Side-chain swaps in a minibinder against a molybdenum-pterin binding protein

The target was a molybdenum-pterin binding protein from Oleidesulfovibrio, possibly a single domain of it. Its site combined a largely nonpolar patch with loops and nearby charged side chains.

Target sequence: METSARNTFSGTVTAVTSSAVQSEVVITTASGNQIVTTITNNSRDRLGIAVGKKATALVKAPFVMLEKAAEPSPTSARNAFAGTVTGTIADEVVTEVNGTLQDGTPVCAVITTASAKKLGVEKGAKFIFFFKAPSPILVMD

Starting binder, 63 residues: SIEYDSEEIDSDDDAALVRAMLRFYEEYGLDANGDSANGDLVGYPAYDEDKDAYVIYVDSYIR

Structure prediction before any mutation:
């Protein structure tokens, strides 16, 4: 994959639910994490998406959001994972937040530095890392 | 949901994407997560294969 996406979730397609124009695809990782992604039906057909196929969801760091909570709040986002911040890299505009999910999966978010300060982002802090279903790019192997 | 508006972003840079998302969300009264208070609109980023570009979408839910 030739993208700058920092987040990689590899697994097996375990569900496909289609409407007239789009499909919701669930990828289950080896650790049991479920990634929900929405793609067009044309993309589903072009990629050969079907239950049992191996697939990877790629998510750019700016598309990952953070919530300071033990459990996800109700939001439009379908993907939410508890994690711990392992480090940050900041300038005056944005802060790159690196973390580890409960299963050991690395995760990276890029948020505004103002938001990082307001949320109290620092090494060791616990956050929900979340992203919306349409945001991943789906790649087949 | 139905696309209400969208903005193509001519950049792959993280800071540019963050700023573009937040600027576009503010135009529609959305919070930093792309959510509206009443659930009528939702904003989110995605890659658009036809445009070969990242796009910030605002979709409407009919109620």

The binder's first helix initially lay against the target's P62, F63, V94 and V110, while a loop and its second strand ran along the target's K132, P134 and S135. All structures and effects on binding were computed, not measured. Every swap was made in the binder, and each mutant was built on and compared with the reference, the best design so far.

With R19Q, Y44D and E49M, the target was predicted to find the binder a far looser partner. No reliable pose emerged. In the reference, R19 had rested on the target's V93, Y44 on its K132 and P134, and E49 had bonded to its S43 and R46. Losing aromatic packing or a salt bridge could each have contributed.

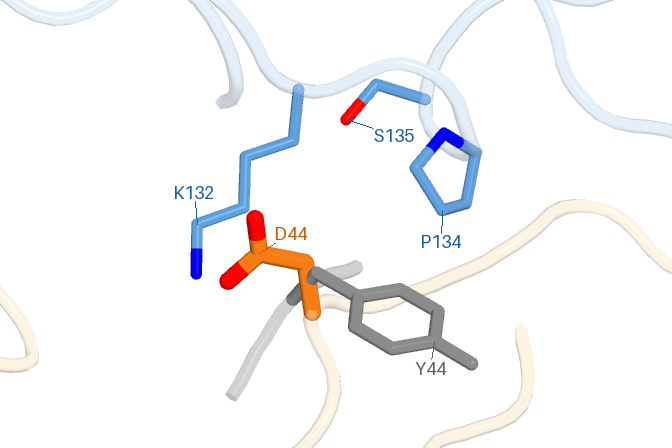
Y44D near the target's K132, P134 and S135, with the old side chain gray, the new one orange and target residues blue. Only one of the repeated predictions is pictured each time, with dashes for its possible hydrogen bonds; the description keeps to bonds found in a majority of the models.

The mutant L17Y, D35Y, P45T behaved in the model as a severely compromised binder. Its placement was uncertain. L17 had contacted the target's K60 and P62, and P45 its F63 and S135. D35 had hydrogen-bonded to the target's S76 and formed a salt bridge with K132, a charge pairing unavailable to tyrosine. No single swap could be blamed.

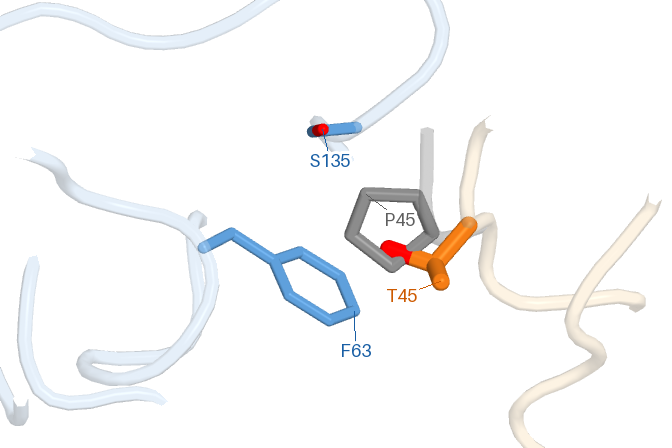
P45T beside the target's F63 and S135.

Predicted binding with A46Y worsened sharply. The second-strand alanine had only grazed the target's P134 and S135, whereas tyrosine packed against P134. That contact did not explain the loss, although the ring may have been too bulky for the strand to seat well.

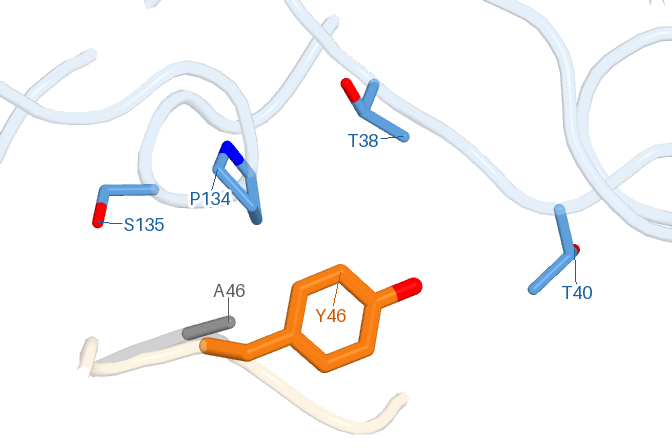
A46Y with the target's T38, T40, P134 and S135.

Together, V42T, Y44D and E49D seemed to hurt modelled binding badly. No dependable complex was obtained. V42, which had leaned on the target's K132, became polar, the Y44 ring was again removed, and the acid that had reached the target's R46 was shortened. Y44D was a suspect in both mutants carrying it, but was never tested alone.

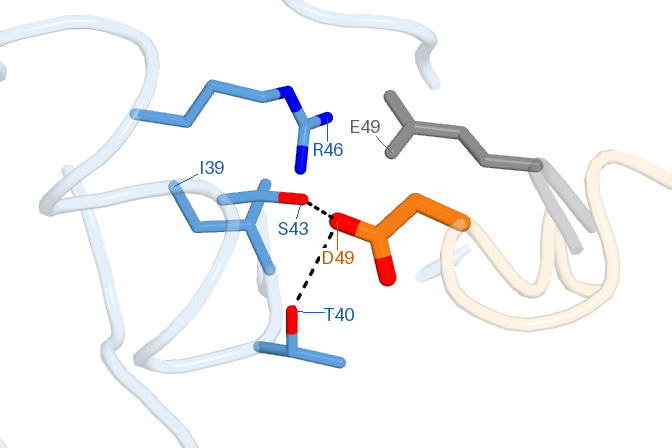
E49D with the target's I39, T40, S43 and R46.

The combination A15P, L17E and M21A was a large predicted regression from the reference. Its pose was unresolved. These first-helix residues had covered the target's V94 (A15), K60 and P62 (L17), and P62 and F63 (M21). Proline may have distorted the helix, while glutamate and alanine offered less nonpolar surface.

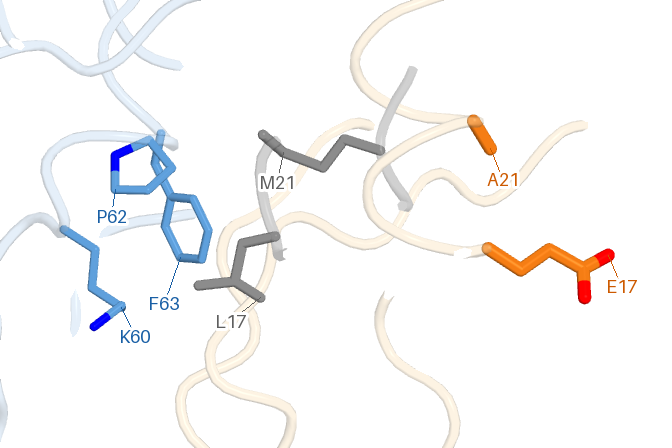
L17E and M21A, laid onto the earlier design's pose, with the target's K60, P62 and F63.

L17I with E27K was evaluated next, and the prediction was favorable. Isoleucine kept the contact with the target's P62 but lost K60, and position 27, also in the first helix, made no lasting contact with either charge. Elsewhere, the binder's Y54 gained the target's I137 and M21 left P62. These shifts did not clearly explain the gain or apportion it. The mutant became the reference.

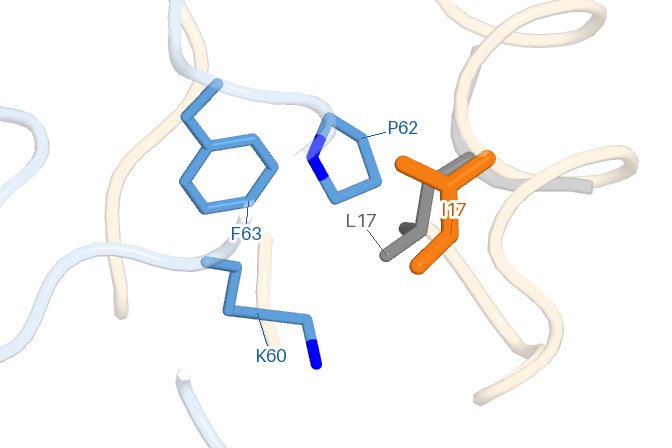
L17I with the target's K60, P62 and F63.

With I56L, the target was expected to find an essentially unchanged partner. Neither isomer at this third-strand position touched it consistently, although the binder's M21 regained the target's P62. The swap was not kept.

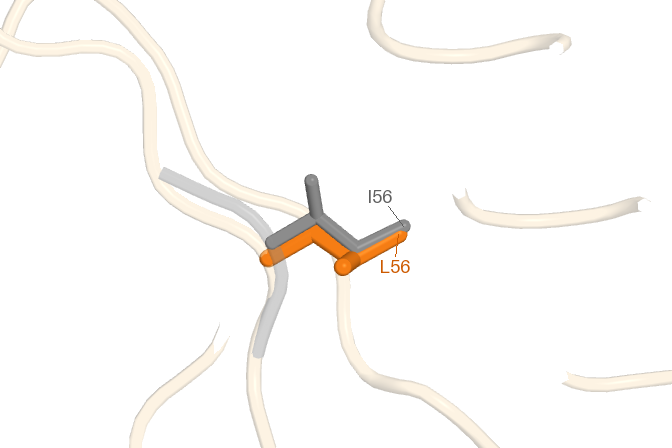
I56L, with no target residue close enough to be drawn.

The A32E mutant behaved computationally as an improved binder. Alanine in this loop had made no stable contact, whereas glutamate hydrogen-bonded to the target's helical S115. The longer side chain probably helped by bringing an acceptor within reach of the serine hydroxyl. This mutant became the reference.

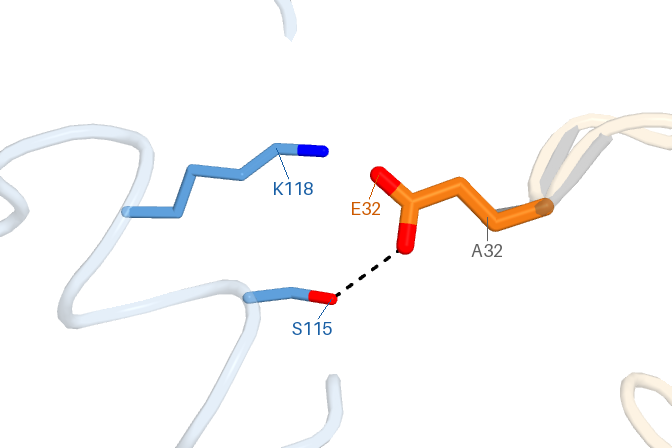
A32E with the target's S115 and K118.

Modelled binding with I17Y and Y54F fell steeply. Y17 kept the target's P62 and added F63, while the binder's M21 lost F63, suggesting that the larger ring displaced its neighbor. In the third strand, F54 lacked the hydroxyl but retained tyrosine's packing on the target's K60, F63 and I137. Neither swap was isolated, and the reference stood.

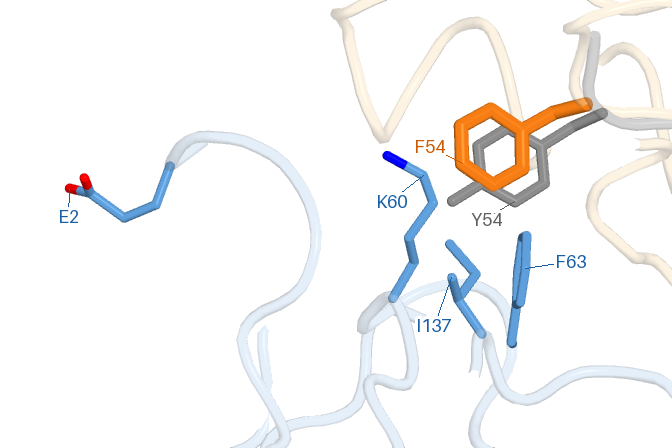
Y54F with the target's E2, K60, F63 and I137.

Y54E seemed to hurt predicted binding. Glutamate still lay against the target's K60 and F63 but no longer reached I137. A smaller, charged side chain probably covered this largely nonpolar surface less well, and tyrosine was retained.

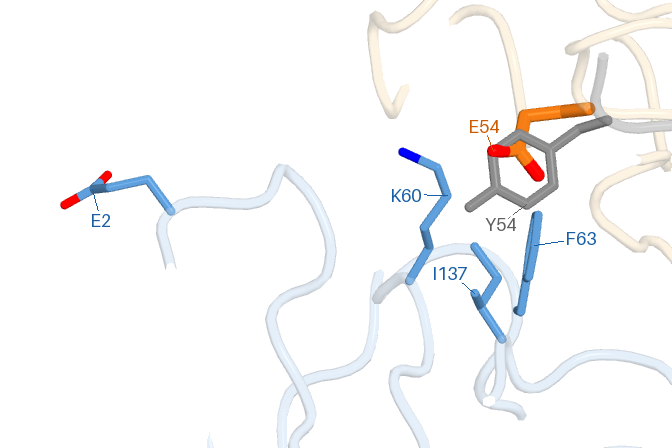
Y54E with the target's E2, K60, F63 and I137.

A37E brought no appreciable predicted change from the reference. Unlike E32, this loop glutamate found no steady partner on the target, just as the alanine had found none. It was not carried forward.

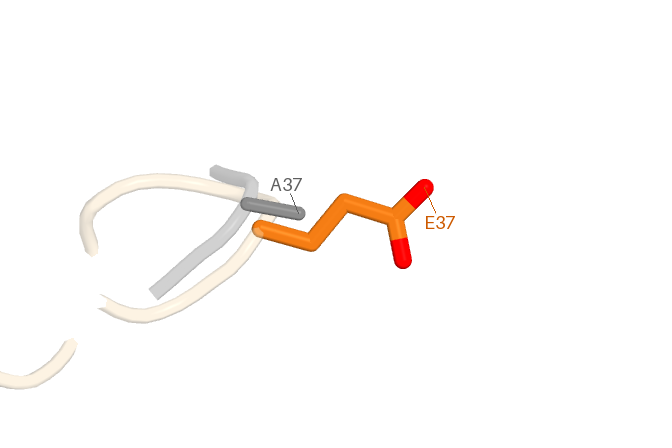
A37E, with no target residue near enough to be shown.

R19V, E32A and P45G were evaluated together, and the prediction was neutral. V19 only brushed the target's V93 and V94, A32 gave up the hydrogen bond to S115, and G45 lost F63 but kept the backbone bond to S135. The binder's D12, D14 and I17 newly engaged the target's K60, while V18 left P62, A46 left P134 and Y54 left I137. Gains and losses may have cancelled, and the reference was unchanged.

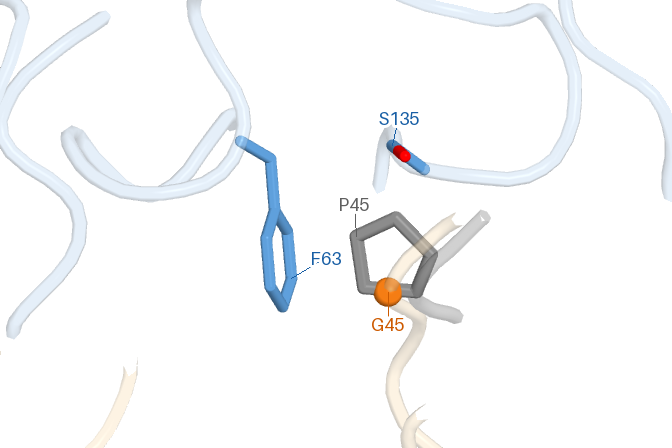
P45G with the target's F63 and S135.

With R19H, G34L and P45F, the target was predicted to find a much looser partner. The complex could not be placed with confidence. R19 had contacted the target's V93, the loop residue G34 had skimmed K132, and P45 had met F63 and S135. Added bulk at 34 or 45 might have obstructed the backbone's approach, but the cause remained unresolved.

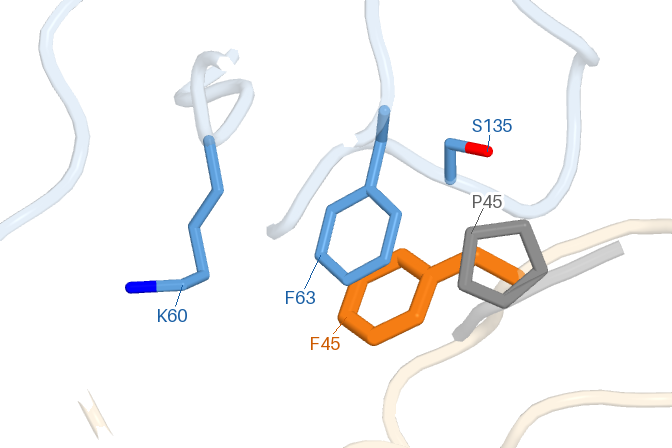
P45F with the target's K60, F63 and S135.

The mutant V18L, R19V, P45G behaved as an improved binder in the model. V18 had touched the target's P62 and V110, and leucine extended this to V94, I111 and T112. V19 made only marginal contact with V93, and G45 again kept just the backbone bond to S135. The binder's D12 gained a backbone bond to the target's K60, D14 moved its salt bridge from R6 to K60, and I17 reached F63, while A46 lost P134 and E49 lost S43.

Fuller nonpolar packing by L18 was a plausible cause. However, the earlier neutral mutant with R19V and P45G also lacked E32, so leucine's share was not isolated. All three swaps entered the reference.

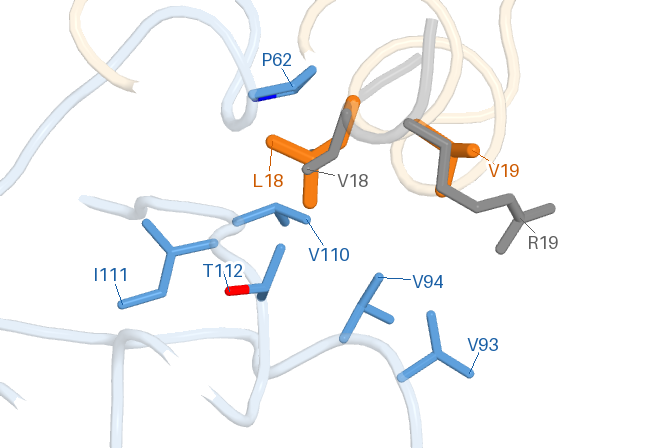
V18L and R19V with the target's P62, V93, V94, V110, I111 and T112.

Computed binding with D12L, N33L and V42K worsened greatly. L12 preserved the loop's backbone bond to the target's K60. L33 kept M65 but lost F130 and the backbone bond to K132, and K42 no longer packed on K132, perhaps through charge repulsion. The binder's D35 also lost the target's S76 and K132, and L18 lost P62. Contacts regained with the target's R6, S43 and P62 (the last through M21) apparently did not offset the disruption around K132. The mutant was discarded.

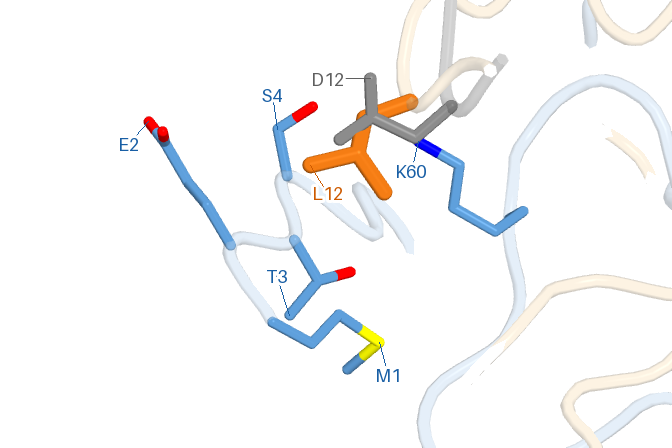
D12L with the target's M1, E2, T3, S4 and K60.

D12Q seemed neutral for predicted binding. Glutamine kept the hydrogen bond to the target's K60, as leucine had, consistent with a contact made by the binder's backbone. The swap was not adopted.

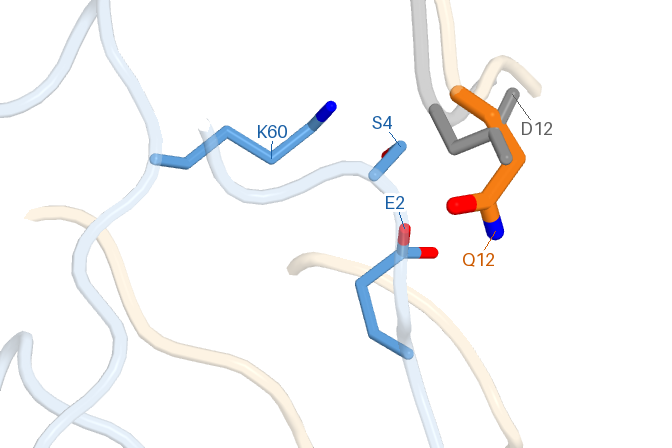
D12Q with the target's E2, S4 and K60.

The best design carried L17I, V18L, R19V, E27K, A32E and P45G. It was predicted to bind far better than the starting design, with a confidently modelled interface.

Final binder: SIEYDSEEIDSDDDAAILVAMLRFYEKYGLDENGDSANGDLVGYGAYDEDKDAYVIYVDSYIR

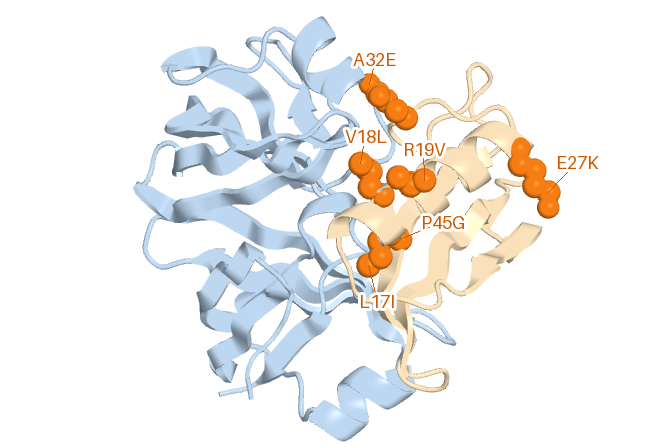
The whole final complex, with the target pale blue, the binder pale orange and side chains differing from the start as orange spheres.

Overall, the predictions favored a binder that covered the target's P62, F63, V94 and V110 with nonpolar helix residues: alanine at 15, isoleucine at 17, leucine at 18 and methionine at 21. The best design held the target's K132 through the backbone at 33, 34 and 43, an acid at 35, and packing by V42 and Y44. Its G45 backbone bonded to the target's S135, and tyrosines at 47 and 54 covered I137 and F63, respectively. Acids were favored where they reached a partner, most clearly E32 with the target's S115, and probably D14 with K60 and E49 with R46.

The predictions argued most directly against tyrosine at binder position 46 and glutamate at 54. Tyrosine at 17, aspartate at 44, proline at 15, bulkier residues at 34 or 45, and swaps at 33, 35, 42 or 49 also appeared unfavorable, but only in combinations, so their individual costs remained uncertain.